# Building a strand-based binder against the ABM domain-containing protein of Alphaproteobacteria

The chemical problem here is a mixed surface. The target offers a stretch of helix where positive, negative and neutral polar side chains sit close together, with only a little exposed grease between them. A binder has to pair the charges, satisfy the polar groups and still bury enough surface to hold on. The binder is a minibinder of 89 residues, and the part discussed below is mostly β-strand.

Target, ABM domain-containing protein: MITRYAIFEGEISDDQRHNFEAAVLQRLLPAVRKLPGLNSAAVSFARRRDPGAPGIVMFLVTTYPDLASVDVATQAPQRKAAQQVTDAIFAEFATCTIHHHVTETRELRR

Starting binder: GKLKEKKIFDKKGVLLYYKFTYKVKETGDKLKIYINVGKNEDGEWDIRLAAYKNKNYLFSEEIIFEGSDEELEKKVKELAEKAVKRLKQ

This is the structural model for those sequences.
Amino acid sequence: MITRYAIFEGEISDDQRHNFEAAVLQRLLPAVRKLPGLNSAAVSFARRRDPGAPGIVMFLVTTYPDLASVDVATQAPQRKAAQQVTDAIFAEFATCTIHHHVTETRELRR
Amino acid sequence: GKLKEKKIFDKKGVLLYYKFTYKVKETGDKLKIYINVGKNEDGEWDIRLAAYKNKNYLFSEEIIFEGSDEELEKKVKELAEKAVKRLKQ
């Protein structure tokens, strides 16, 4: 299983935090769910971090069956639409940089 | 005090959220309620409320509401009034 992490590092005013999170859930996540090749999409909003950890405000987590499916999703016109939603949200609520990590997820079950 | 409503729009004129403010005369407390609205995949209103007292976050709620734009406006005001009552407790 392939997991792509979009890691959002930056700041959100506490007065704007819930407006930001609502916009992500109501606008960004639906746009991301339209990406082709996608198995799942979720967001994780930061609540706590270790002292000295990077100021990550959220993780956008998408899963795919393989690396080829990631390429399909990231090259699709729906990716540009999702980026435009992200830009609009940040213009109103946040100052963030975004880093992407494409990873292989292995789960051991018994 | 009186509940004051403000609608916040983006640069393209799309509604982003409602902001309600209320000042409690007896204590001087400043109450703020943010209400974000959007339609889900089923065409229902997804309403997300966050309530603050003196800049401190106290609670949030998610409500799914089926209705017209006019019914939404009434629902949003109702939710804000209920949140003020809860914040005063």

On the target, the helical residues that matter are R17, H18, N19, E21, A22, L25, Q26, R27, K34 and E92, with R47 on a loop. A22 and L25 are the greasy part, and most of the rest is charged or polar. Everything below is an in silico prediction: the structures and the verdicts on binding both come from a model's view of the interface, and nothing was measured. For the starting binder, the model could not settle on a trustworthy placement against the target.

## 1. L16Q

The variant L16Q was predicted to diminish binding, so the starting design stayed the parent sequence. Position 16 is on the binder's second strand, and the change swapped a greasy leucine for a neutral, polar glutamine. Neither version was placed on the target with confidence, so there are no dependable contacts to compare, and the structures don't explain the result.

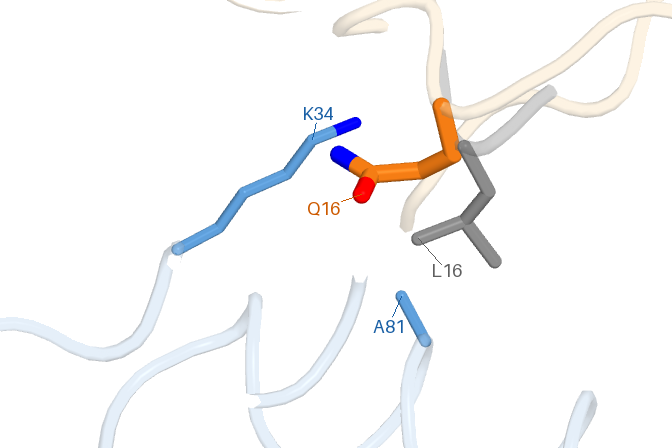
Close-up of L16Q, with the old binder laid onto the new pose and target residues K34 and A81 drawn; the old side chain is gray, the new one orange and the target's residues blue. These views use one predicted model apiece and draw its polar contacts as dashes; the text follows the consensus of the predictions, so the two can differ.

## 2. Y52H

Changing Y52 to histidine, on the binder's fourth strand, was also predicted to diminish binding, and the parent sequence was kept. Histidine is smaller than tyrosine, and its ring is more polar. Whether that mattered at the interface can't be read from the models, because the binder had no reliable placement before or after the change.

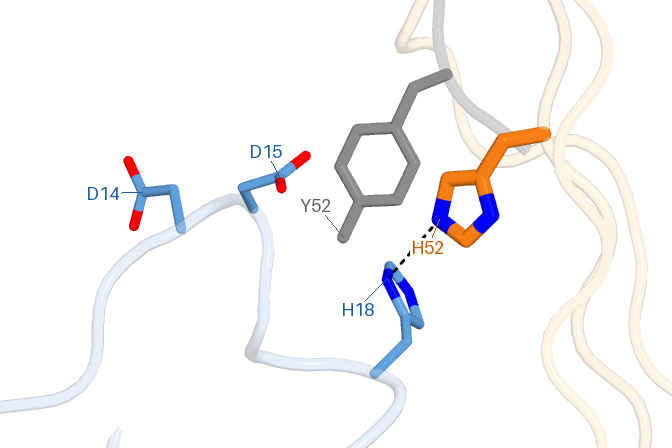
Close-up of Y52H, with target residues D14, D15 and H18 drawn.

## 3. N36T + E41R

This variant paired N36T, on the third strand, with E41R, on the loop that follows it. Together the changes were predicted to diminish binding, and neither was carried forward. N36T trades an amide for a smaller hydroxyl-bearing side chain, while E41R turns a negative charge into a positive one. With no trustworthy pose on either side of the comparison, the result can't be divided between them or tied to a contact.

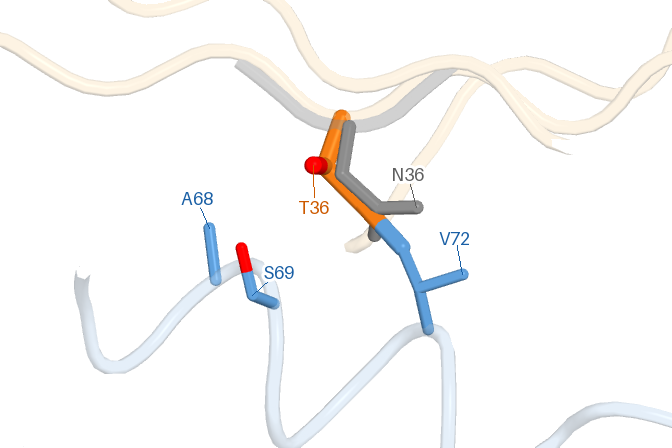
Close-up of N36T, with the old binder laid onto the new pose and target residues A68, S69 and V72 drawn.

## 4. Y57S

Y57S, on the binder's fifth strand, was predicted to boost binding by a large margin, and it became the new parent sequence. The change replaced a big aromatic side chain with a small hydroxyl-bearing one. The model now settled on a placement for the binder, yet S57 itself made no lasting contact with the target. The gain therefore can't be credited to anything the serine touches. Perhaps removing the bulk let the rest of the binder settle, but that is a guess.

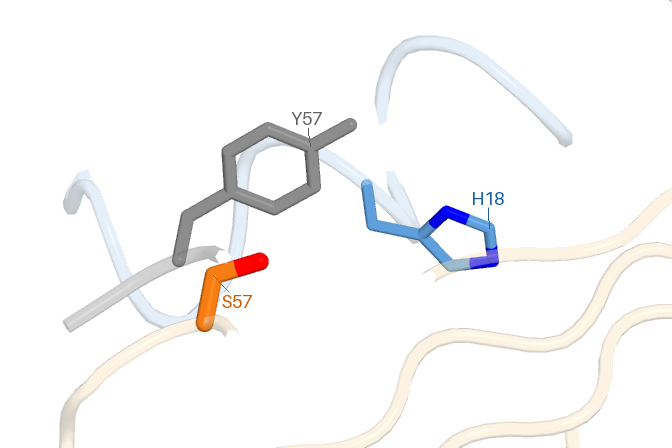
Close-up of Y57S, with target residue H18 drawn.

## 5. L16K + R48F

Made on the Y57S parent, the variant L16K + R48F was predicted to diminish binding, so both changes were dropped.

In the parent, L16 rested against the target's R27 and E92. K16 formed a salt bridge with E92 instead, a sensible pairing of opposite charges. On the fourth strand, R48 had lain against A22 and Q26, while its backbone hydrogen-bonded to H18. F48 sat against E21, A22 and L25, a greasier setting that suits a phenylalanine.

The binder also shifted on the target. Its Y17 and Y34 both came to rest on H18, and its E41 gained a salt bridge with K34. In exchange, Y17 lost F93, Y34 lost N19, and the binder's K32 lost its salt bridge with D15. The losses may have outweighed the gains, though the contacts alone don't settle it.

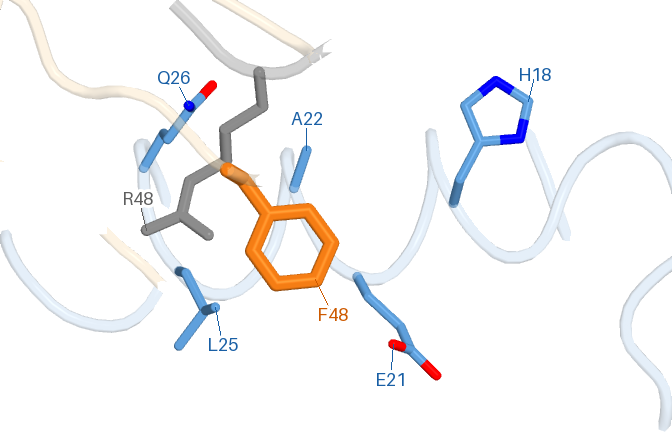
Close-up of R48F, with target residues H18, E21, A22, L25 and Q26 drawn.

## 6. L16K + G38Y + R48F

This variant repeated L16K and R48F and added G38Y, on the third strand. Against the same Y57S parent, the three together were predicted to boost binding, and all three were carried forward.

K16 again paired with E92, F48 again sat against E21, A22 and L25, and the binder shifted in the same way as before. The difference was at position 38. Glycine has no side chain and had only brushed Q26, whereas Y38 lay against both Q26 and R27. Since G38Y was the only change separating this variant from the previous one, it accounts for the swing from loss to gain, at least with K16 and F48 present. The likely reason is that a large aromatic side chain covers target surface that glycine leaves bare.

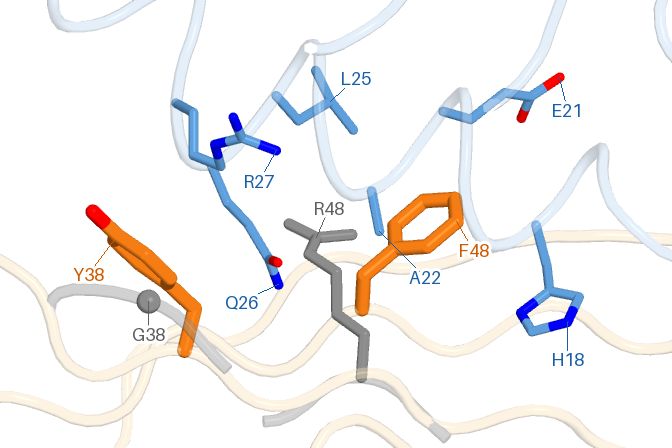
Close-up of R48F and G38Y, with target residues H18, E21, A22, L25, Q26 and R27 drawn.

## 7. K16V + Y34N + E62D

The variant K16V + Y34N + E62D was predicted to diminish binding severely, and the parent sequence stood. The model no longer placed the binder with confidence.

In the parent, K16 held its salt bridge with E92, Y34 on the third strand rested on H18, and E62 on the fifth strand lay against L25. Valine has no charge to offer E92, asparagine has no aromatic ring, and aspartate is shorter than glutamate. Any of these could have hurt, and the variant doesn't say which did.

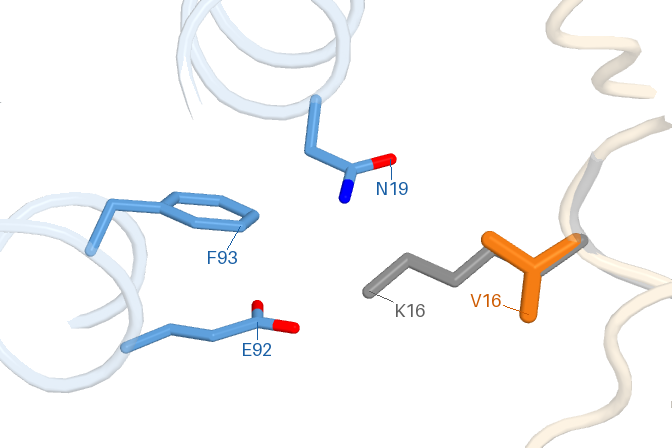
Close-up of K16V, with the variant laid onto the earlier design's pose and target residues N19, E92 and F93 drawn.

## 8. Y52L + E62M

Y52L + E62M was likewise predicted to diminish binding by a large margin, and neither change was kept. Y52 had only grazed R17 and H18, while E62 lay against L25. On paper, methionine should suit a leucine neighbor at least as well as glutamate does, yet the confident placement vanished. The parent's contacts don't explain so large a drop, and the two changes can't be separated.

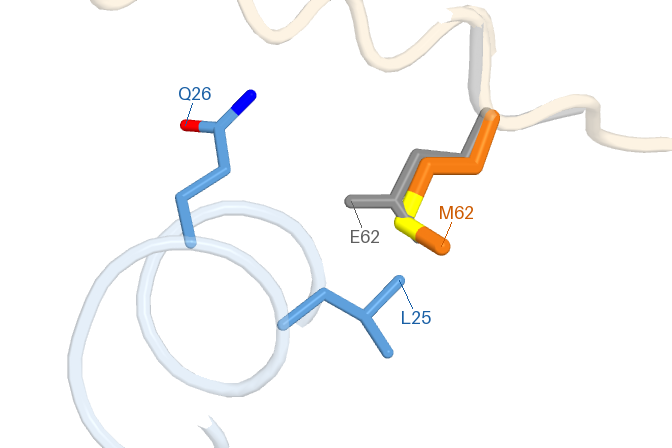
Close-up of E62M, with the variant laid onto the earlier design's pose and target residues L25 and Q26 drawn.

## 9. Y17S + Y34H + N36L

With Y17S, Y34H and N36L made together, the variant was predicted to diminish binding sharply, and the parent sequence was retained. All three positions face the same part of the target.

Y17, on the second strand, rested on H18 and N19, and Y34 rested on H18. N36 hydrogen-bonded to H18 and N19, lay against A22, and used its backbone to hydrogen-bond to Q26. The variant removed one aromatic side chain, shrank another and replaced a polar amide with a greasy leucine. The model then lost its grip on the pose. Losing that much polar and aromatic contact at once is a plausible cause, but no single change can be blamed.

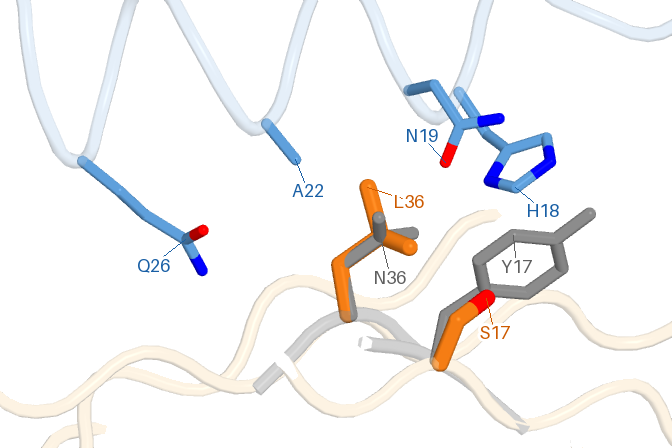
Close-up of N36L and Y17S, with the variant laid onto the earlier design's pose and target residues H18, N19, A22 and Q26 drawn.

## 10. N36D

N36D, made alone, was predicted to diminish binding by a large margin, so N36 remained. Here the effect belongs to one residue. Aspartate is almost the same size as asparagine but carries a negative charge in place of a neutral amide. The parent's hydrogen bonds to H18 and N19, its contact with A22 and its backbone bond to Q26 could no longer be modelled with confidence. The likely lesson is that this spot needs the neutral amide, and that similar size is not enough.

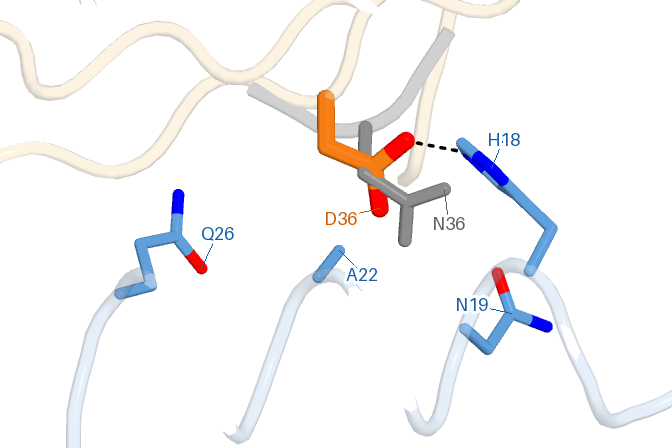
Close-up of N36D, with target residues H18, N19, A22 and Q26 drawn.

## 11. Y38L + E62I

The variant Y38L + E62I was predicted to diminish binding, though less drastically than the last few, and the parent sequence was kept. L38 still lay against Q26 but lost R27, while I62 kept the contact with L25 that E62 had made. The visible loss was at position 38, where leucine is smaller than tyrosine and not aromatic. That makes Y38L the likelier culprit, without proving it.

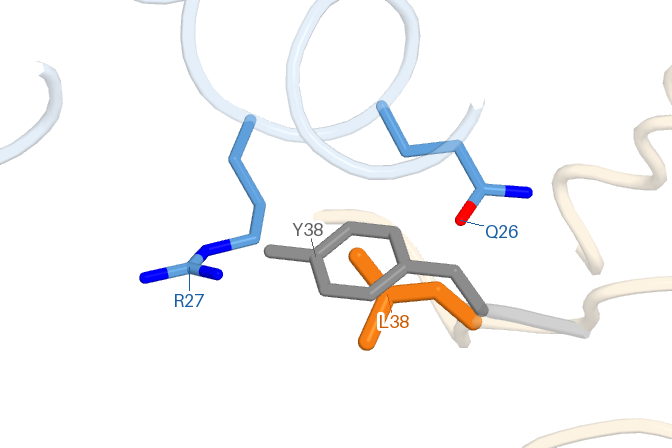
Close-up of Y38L, with target residues Q26 and R27 drawn.

## 12. K25E + S57Y

K25E + S57Y was predicted to boost binding, and both changes passed into the new parent sequence. The second restored the tyrosine of the starting design.

S57 had merely brushed the target's R47. Y57 hydrogen-bonded to R47 and rested against it, which fits a large side chain that is both aromatic and polar. K25E, on a loop, reversed a charge but made no lasting contact with the target before or after. The contacts favor Y57 as the source of the gain, but K25E was never tried alone, so its share is unknown.

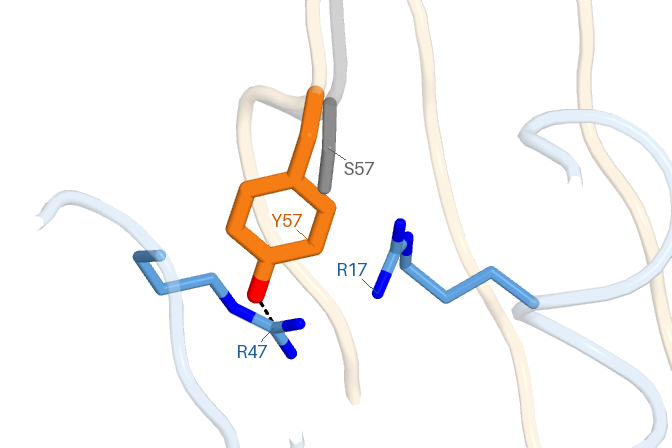
Close-up of S57Y, with target residues R17 and R47 drawn.

## 13. Y38H + E41Q

Y38H + E41Q was predicted to diminish binding, and neither change went forward. H38 kept Q26 but lost R27, just as leucine had. E41 had held a salt bridge with K34, and the uncharged Q41 only skimmed that lysine. A smaller ring and a lost charge pair both point the same way, so the blame can't be divided.

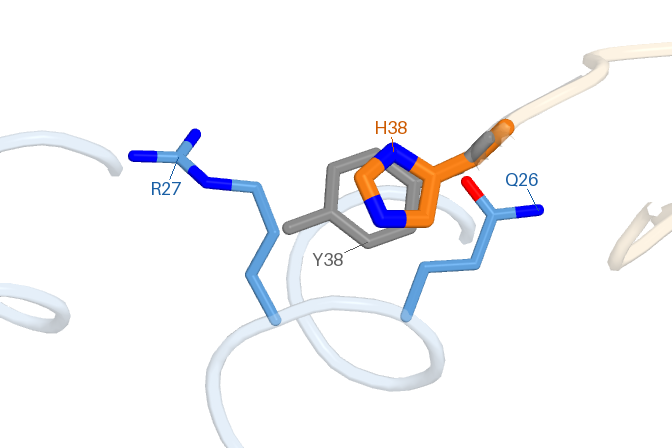
Close-up of Y38H, with target residues Q26 and R27 drawn.

## 14. K16P + Y57S

The variant K16P + Y57S was predicted to diminish binding by a wide margin, leaving the parent sequence in place. P16 made no lasting contact, so the salt bridge with E92 was gone. S57 fell back to a glancing touch on R47, without the hydrogen bond. Proline also tends to disrupt β-strands, which may have added to the damage. Y57S had accompanied a large gain in the starting design, so the value of this position appears to depend on the rest of the interface.

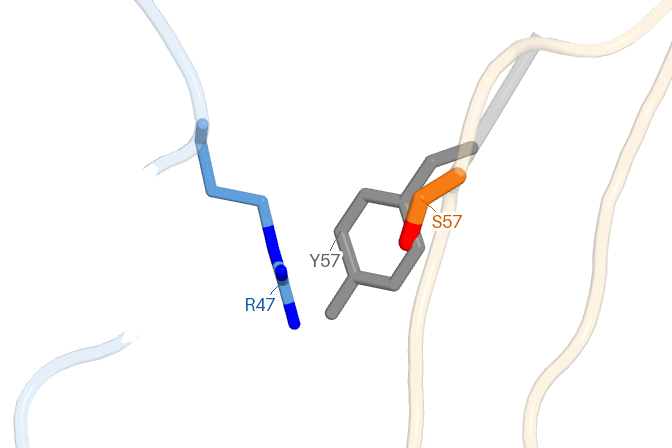
Close-up of Y57S, with target residue R47 drawn.

## 15. Y38P + Y57I

Y38P + Y57I was predicted to diminish binding severely, and both tyrosines stayed. The parent used Y38 against Q26 and R27, and Y57 to hydrogen-bond to R47 and rest on it. Proline is a poor fit for a strand, and isoleucine has no polar group with which to hydrogen-bond to R47. The confident pose disappeared, and the two effects remain tangled.

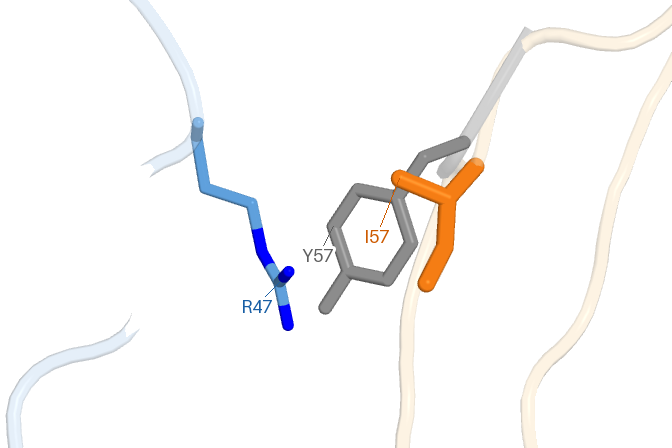
Close-up of Y57I, with the variant laid onto the earlier design's pose and target residue R47 drawn.

## 16. K16I + E41D + I47F

This variant, K16I + E41D + I47F, was predicted to diminish binding by a large margin, and none of its changes was adopted. Isoleucine can't pair with E92 as K16 did. Aspartate keeps the negative charge of E41 but is shorter, which may have weakened its reach toward K34. I47, on the fourth strand, had only grazed Q26 before becoming a bulkier phenylalanine. The binder was no longer placed with confidence, and the cause can't be narrowed to one position.

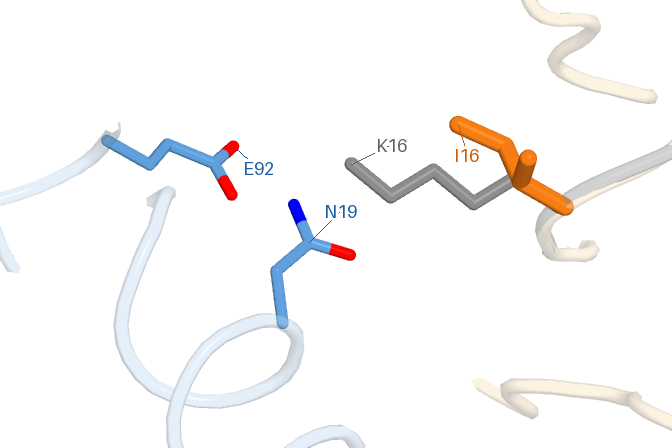
Close-up of K16I, with the variant laid onto the earlier design's pose and target residues N19 and E92 drawn.

## The best design

The best design overall was the parent sequence left by K25E + S57Y. It differs from the starting binder by L16K, K25E, G38Y and R48F, and it was predicted to bind far better, with a confidently modelled interface.

Final binder: GKLKEKKIFDKKGVLKYYKFTYKVEETGDKLKIYINVYKNEDGEWDIFLAAYKNKNYLFSEEIIFEGSDEELEKKVKELAEKAVKRLKQ

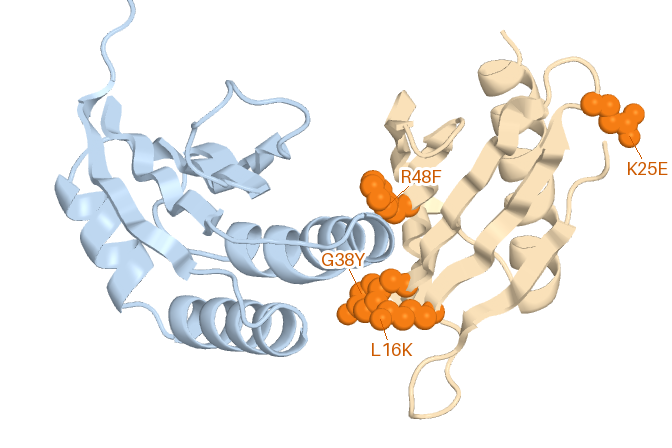
The whole final complex, with the target in pale blue, the binder in pale orange and the side chains that differ from the start shown as orange spheres.

## What this target wants from a binder

The predictions favor N36 most clearly. It needs a neutral amide that can hydrogen-bond to H18 and N19, and aspartate alone was enough to undo the pose. Position 38 favors a large aromatic: tyrosine beat glycine in a direct comparison, while leucine, histidine and proline all did worse, each alongside another change.

Around these, the predictions favor opposite charges: a lysine at 16 for E92 and a glutamate at 41 for K34. Every replacement of K16 in the settled interface came with a large loss, though never alone. F48 suits the greasy patch of A22 and L25, but its own contribution was never isolated. Y17 and Y34 give aromatic cover over H18, and changes to them also failed only in company.

Y57 is best judged in context. Serine there helped the starting design, yet tyrosine looks better once the rest of the interface is in place, where it can engage R47. E62 lies against L25, and no replacement tried there came with a gain.

What to avoid, on this evidence, is a negative charge at 36, a small side chain at 38, the loss of positive charge at 16, and proline in the contacting strands. These are predicted preferences, and only experiments can show whether the design binds.